# Designing a minibinder against a clostridial YkuS family protein

A methionine sits on a short helical stretch of this YkuS family protein from Clostridia, in a site that also includes a strand and an acid-rich helix. Our binder is a 66-residue miniprotein that meets it with two helices. All the structures and binding effects here, however plausible, are computed predictions rather than measurements.

Target: MDRIVAVDEDLSSLKEALEEHGYSVVGLGEGDIKKAHAVVVSGMDQNIMLMEDIKTKVPVFSAEGKTQREIIEDLEEYFENLH

Starting binder: DLLRFTRQKIIYHEQEYFGAASRLVRLQESGEASLAELLDARRQMAINRGQVEFWHAVRREVRAAQ

Each candidate makes one or two swaps in the binder and is compared with the baseline, the best design so far.

## 1. What do V25Y and H56N do?

Result: Predicted binding is much stronger. On the binder's first helix, Val25 lay against the target's Ile48, Met51 and Glu52. Tyr25 reaches target Met49 and hydrogen-bonds to Glu52, which valine cannot do. On the second helix, Asn56 only grazes the target's Gly65 and Lys66, where His56 rested. The tyrosine may explain the gain, but neither swap is tested alone. Both enter the baseline.

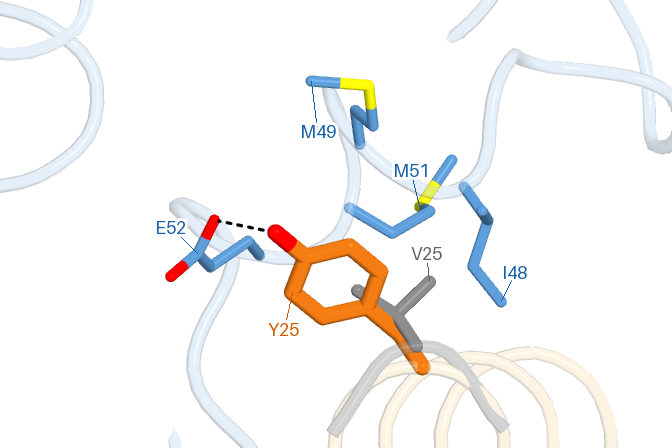
V25Y beside target Ile48, Met49, Met51 and Glu52, with the old side chain gray, the new one orange and target residues blue. Only one of the repeated predictions is pictured each time, with dashes for its possible hydrogen bonds; the text goes by what most predictions agree on, which may be fewer bonds.

## 2. How does E14D fare?

Result: This candidate is predicted to bind far more weakly. The binder's Glu14 hydrogen-bonds to the backbone of target Ser62 and forms a salt bridge with Lys66. Aspartate keeps the charge with less reach, which may matter in this setting, but there is no reliable model of the complex to check.

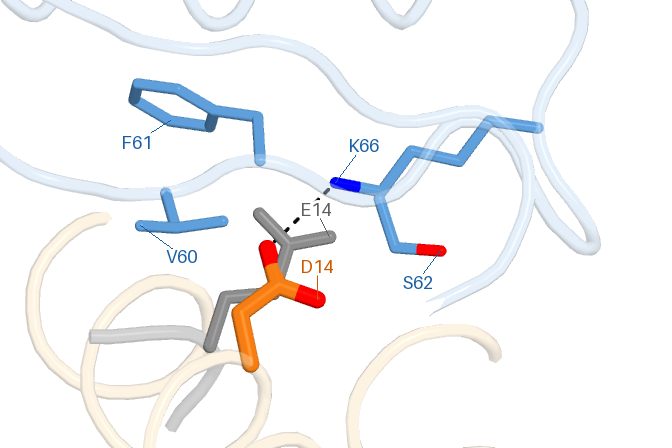
E14D with target Val60, Phe61, Ser62 and Lys66.

## 3. What about R49K with R63K?

Result: The predicted effect is strongly negative. On the second helix, Arg49 pairs with the target's Asp45 and Glu64, and Arg63 with its Glu70 and Glu73. Lysine stays positive but may bridge neighboring acids less well than arginine's broad tip. No dependable pose emerges, and either swap could be responsible.

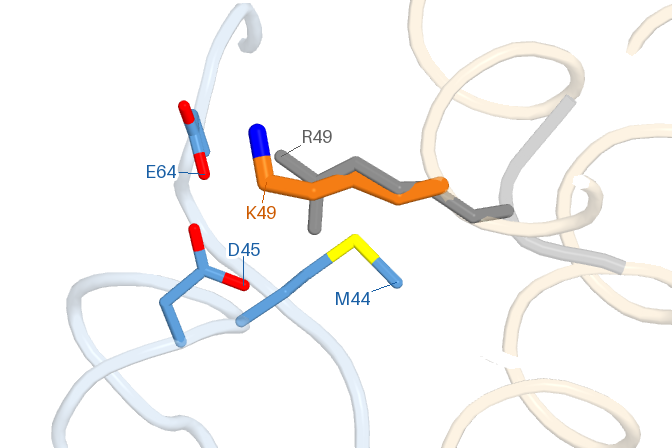
R49K with target Met44, Asp45 and Glu64.

## 4. What happens with R7T and Y17M?

Result: The pair ranks far lower. The binder's Arg7 forms salt bridges with target Glu73 and Glu77, while its Tyr17 leans on target Met44 and hydrogen-bonds to that residue's backbone. The replacements lack the charge and the phenolic hydroxyl, respectively, though the uncertain model cannot show whether either loss matters.

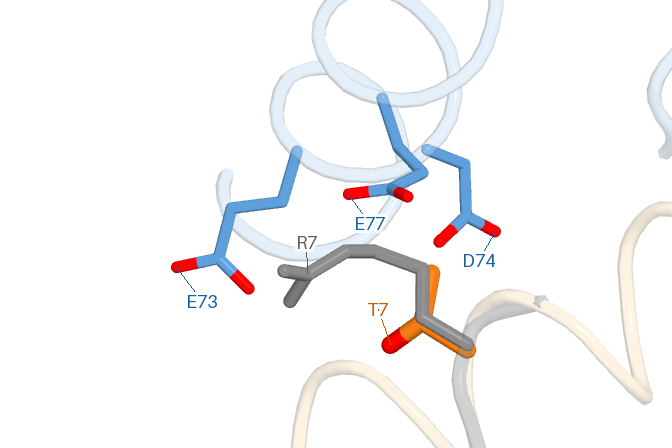
R7T laid onto the baseline pose, near target Glu73, Asp74 and Glu77.

## 5. Where do E14M and L24N lead?

Result: Predicted binding is sharply reduced, and the binder's placement becomes unclear. Methionine cannot reproduce Glu14's salt bridge to target Lys66. The binder's Leu24 has no consistent target contact, although asparagine, a poor helix former, could unsettle the first helix.

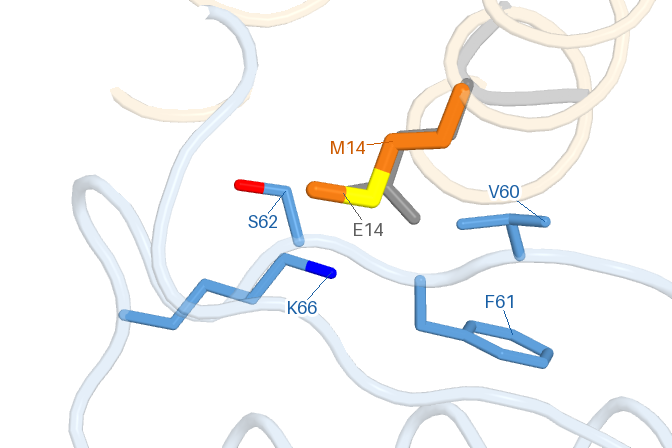
E14M laid onto the baseline pose, near target Val60, Phe61, Ser62 and Lys66.

## 6. What do E14D and Y17M do together?

Result: This candidate is predicted to bind more tightly. Asp14 keeps the links to target Ser62 and Lys66, and Met17 stays against target Met44 without the old hydrogen bond. The binder's Phe18 trades target Val41 and Ser62 for Ile54, and its Asn56 gains hydrogen bonds to target Glu70 and the Gly65 backbone.

Both swaps appeared in lower-ranking candidates, so context matters. Perhaps flexible methionine lets the helix settle where the shorter acid works. Both join the baseline.

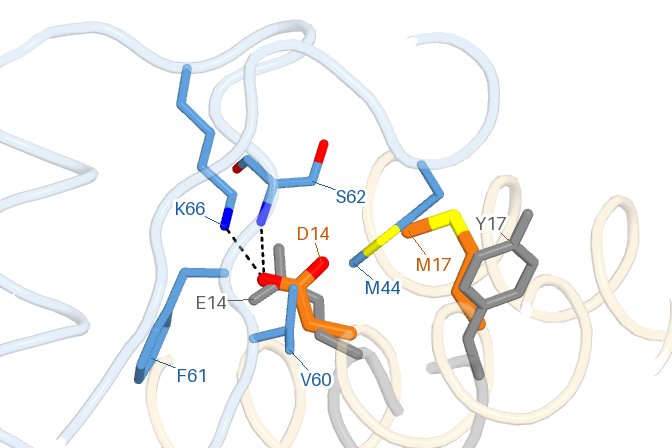
E14D and Y17M with target Met44, Val60, Phe61, Ser62 and Lys66.

## 7. How does Q28D fare?

Result: Predicted binding is much weaker, with no trustworthy pose. The binder's Gln28 only brushes target Ile48, so contacts explain little. Added negative charge near an acidic target, or aspartate's poor fit in helices, might be the cause.

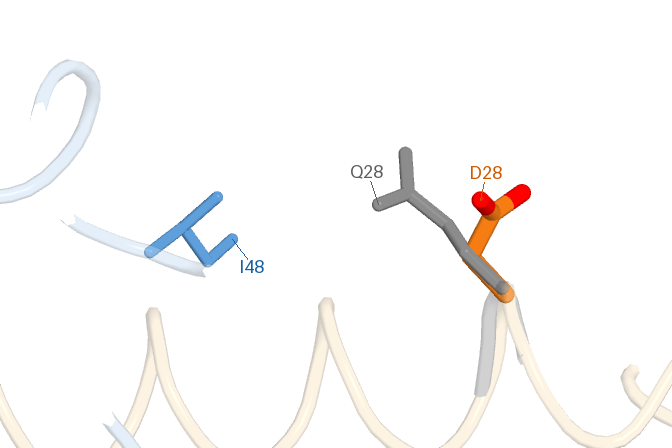
Q28D laid onto the baseline pose, near target Ile48.

## 8. What about A21T with R63M?

Result: This pair ranks much lower, and its docking is uncertain. The binder's Ala21 sits lightly against target Met44, Ile48 and Met51, where branched threonine may be crowded. Methionine at binder position 63 gives up the salt bridge to target Glu73. Either could account for the drop.

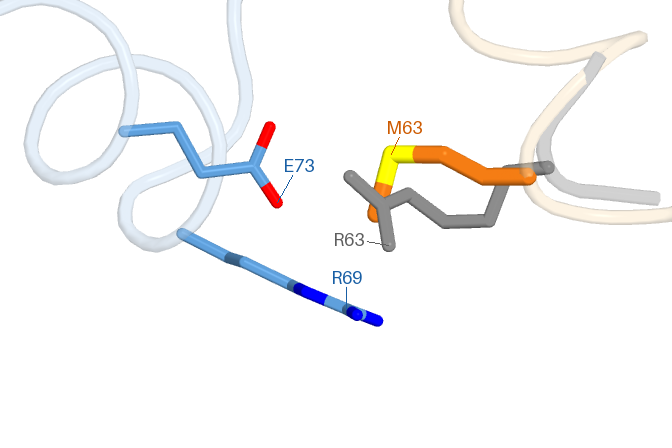
R63M laid onto the baseline pose, near target Arg69 and Glu73.

## 9. What happens with I11W and R49A?

Result: The predicted effect is large and negative. The binder's Ile11 nestles among target Phe61, Asp74, Glu77 and Tyr78, where tryptophan may be too bulky. Alanine also removes Arg49's salt bridges to target Asp45 and Glu64. Without a convincing model, both explanations remain open.

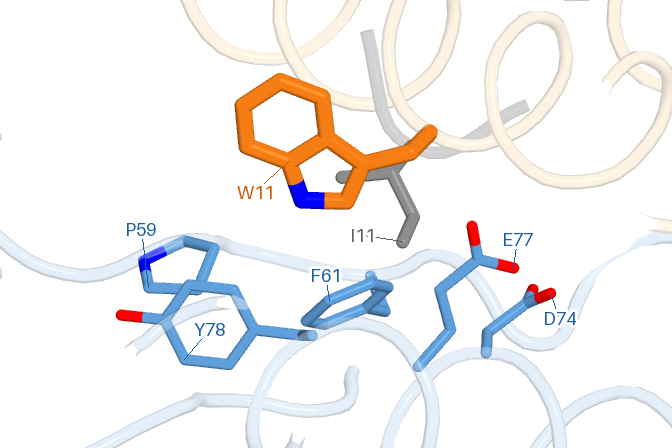
I11W with target Pro59, Phe61, Asp74, Glu77 and Tyr78.

## 10. Where do Q8R and Y25F lead?

Result: Predicted binding is greatly reduced. The binder's Gln8 hydrogen-bonds to target Glu77, and its Tyr25 lies across target Ile48, Met49 and Glu52. Arginine could in principle pair with that glutamate, and phenylalanine keeps the ring, so the contacts offer no clear explanation. The pose is unresolved.

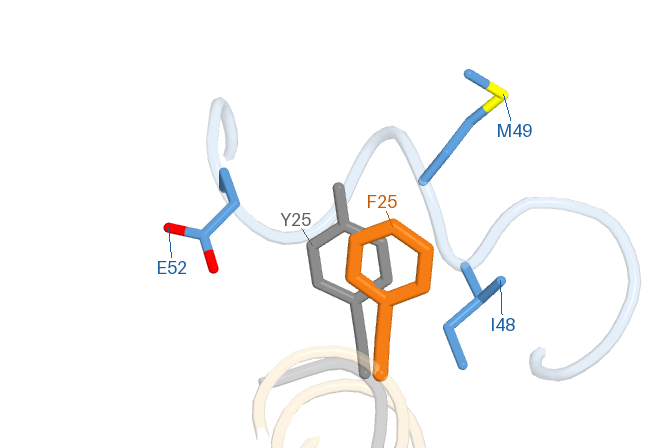
Y25F laid onto the baseline pose, near target Ile48, Met49 and Glu52.

## 11. What do Q15Y and R63D do?

Result: The candidate is predicted to bind much more weakly and finds no clear position. The binder's Gln15 rests on target Pro59 and hydrogen-bonds to the Val60 backbone, a fit that a rigid ring may not reproduce. Asp63, meanwhile, would put a negative charge near target Glu73.

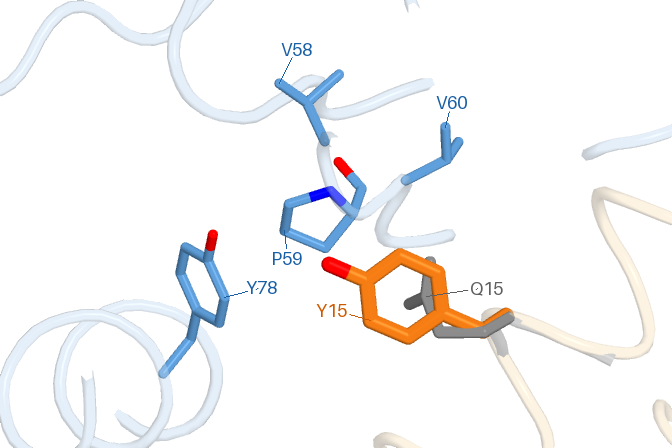
Q15Y laid onto the baseline pose, near target Val58, Pro59, Val60 and Tyr78.

## 12. How do Y25S and R49Q fare?

Result: They rank far below the baseline. Serine is too small to cover target Ile48, Met49 and Glu52 as Tyr25 does, and neutral glutamine cannot replace Arg49's salt bridges. Both losses are plausible causes, though the modelled arrangement is unreliable.

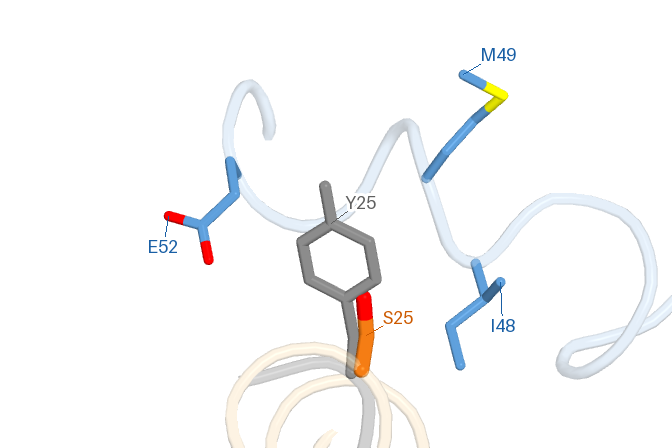
Y25S laid onto the baseline pose, near target Ile48, Met49 and Glu52.

## 13. What about R63E?

Result: Predicted binding is far weaker, with no settled pose. The binder's Arg63 pairs with target Glu73 despite lying against the positive Arg69. This lone charge reversal suggests that the acids on that target helix matter more here than its arginine.

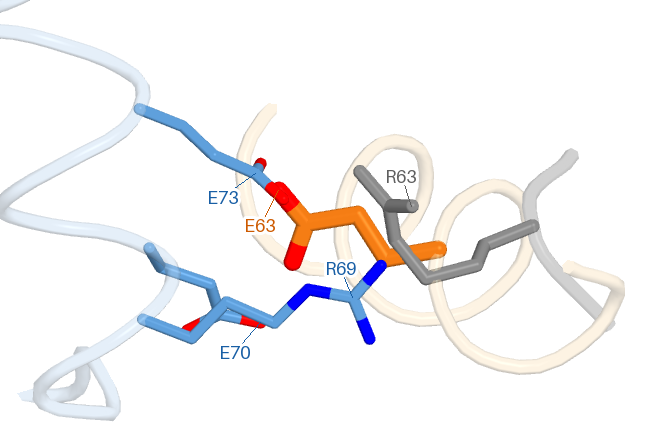
R63E laid onto the baseline pose, near target Arg69, Glu70 and Glu73.

## 14. What happens with F18Y and R49M?

Result: The predicted effect is strongly negative. The binder's Phe18 sits among target Met44, Met51, Ile54 and Val60, a greasy environment that may poorly accommodate a hydroxyl. Methionine also removes Arg49's charge. The complex is too uncertain to tell these effects apart.

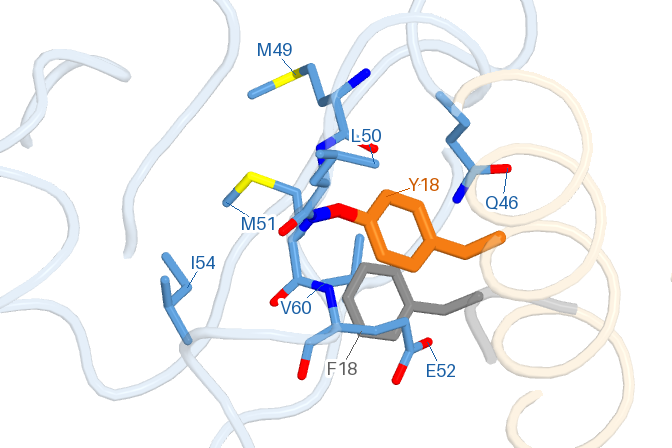
F18Y with target Gln46, Met49, Leu50, Met51, Glu52, Ile54 and Val60.

## 15. What does R7T do alone?

Result: Predicted binding is improved. Thr7 still touches target Glu77 but gives up Arg7's salt bridge to it and the contact with Glu73. The binder's Asp14 now meets target Met44, while its Asn56 loses the bond to the Gly65 backbone.

These changes do not obviously explain the gain, though the binder's Arg4 and Gln8 also engage Glu77, perhaps making Arg7 dispensable. Unlike candidate 4, this design has Asp14, which may explain the different outcome. R7T joins the baseline.

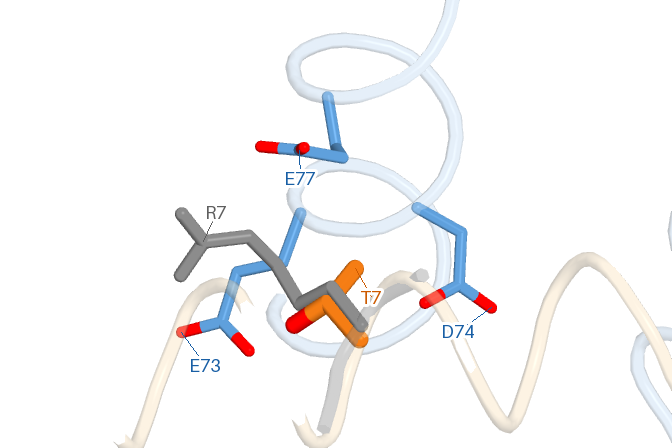
R7T with target Glu73, Asp74 and Glu77.

## 16. Where do Y12F and R63K lead?

Result: This candidate ranks lower. Neither ring at binder position 12 makes lasting contact with the target. Lys63 keeps the salt bridge to target Glu73 but loses arginine's contact with Arg69. That hints that shape matters alongside charge, although Y12F could contribute indirectly.

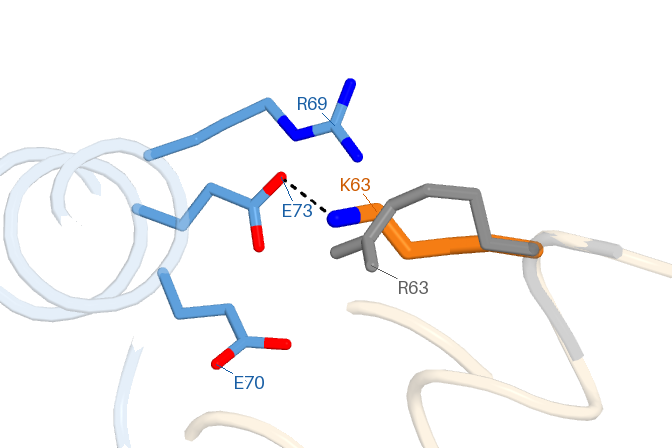
R63K with target Arg69, Glu70 and Glu73.

## 17. How do R59M and R60L fare?

Result: Predicted binding is much weaker, and no credible pose remains. The binder's Arg59 pairs with target Glu73 and Asp74. Its Arg60 pairs with target Glu70 and hydrogen-bonds to the Gly65 backbone. Hydrophobic replacements probably leave this acidic patch short of partners.

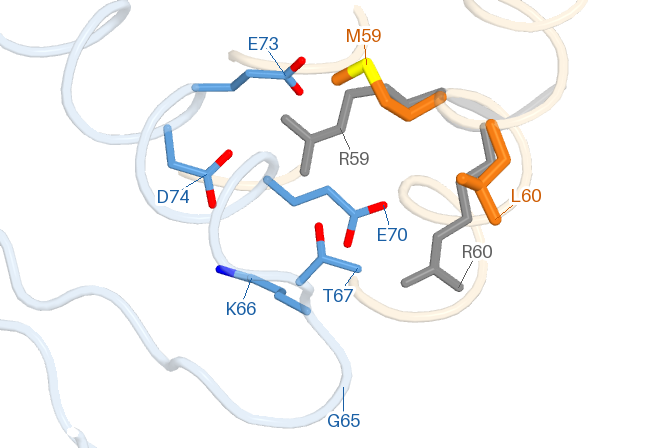
R59M and R60L laid onto the baseline pose, near target Gly65, Lys66, Thr67, Glu70, Glu73 and Asp74.

## 18. What about A21G with N56H?

Result: The pair is predicted to bind far more weakly, with its placement in doubt. Glycine removes the Ala21 methyl that touches target Met44 and Ile48, and may loosen the helix. Restoring the binder's His56 could disrupt the hydrogen bond that Asn56 makes to target Glu70.

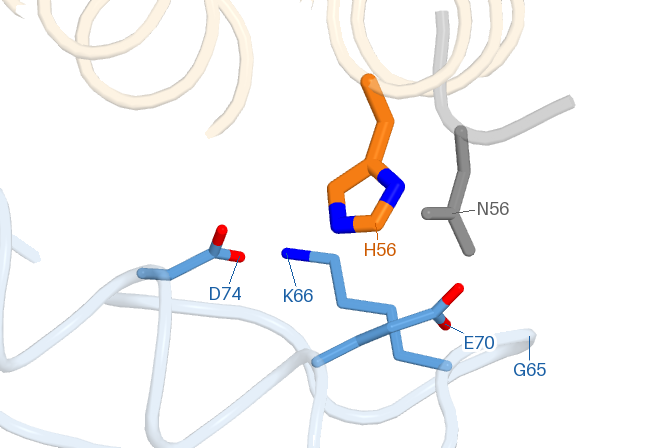
N56H with target Gly65, Lys66, Glu70 and Asp74.

## What this target wants from a binder

The best design is candidate 15, carrying R7T, E14D, Y17M, V25Y and H56N. It is predicted to bind much more tightly than the starting binder, and its interface is modelled with confidence.

Final binder: DLLRFTTQKIIYHDQEMFGAASRLYRLQESGEASLAELLDARRQMAINRGQVEFWNAVRREVRAAQ

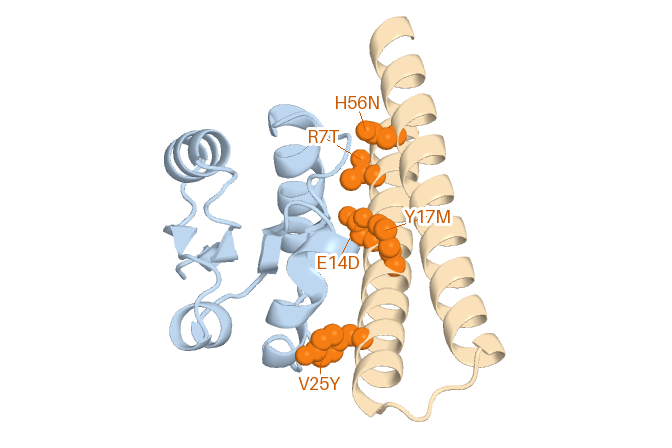
The final complex, with the target pale blue, the binder pale orange and side chains that differ from the start as orange spheres.

On the binder's first helix, the predictions favor a fitted hydrophobic face: Ile11 against target Phe61 and Tyr78, Met17, Phe18 and small Ala21 around target Met44, and Tyr25 across target Ile48, Met49 and Glu52. Polar residues anchor it, with the binder's Asp14 and Gln15 bonding to the target's strand backbone and Asp14 also pairing with target Lys66. Threonine is preferred at position 7 once Asp14 and Met17 are present.

On the second helix, they favor arginines facing acids: Arg49 for target Asp45 and Glu64, and Arg59, Arg60 and Arg63 for target Glu70, Glu73 and Asp74. The binder's Asn56 adds a hydrogen bond to Glu70.

The predictions argue against acids at binder positions 28 and 63. More tentatively, since those swaps came in pairs, they discourage replacing the second helix's interface arginines or resizing the side chains at positions 11, 18, 21 and 25. They also favor judging swaps in combination, because the same swap can rank lower in one setting and higher in another.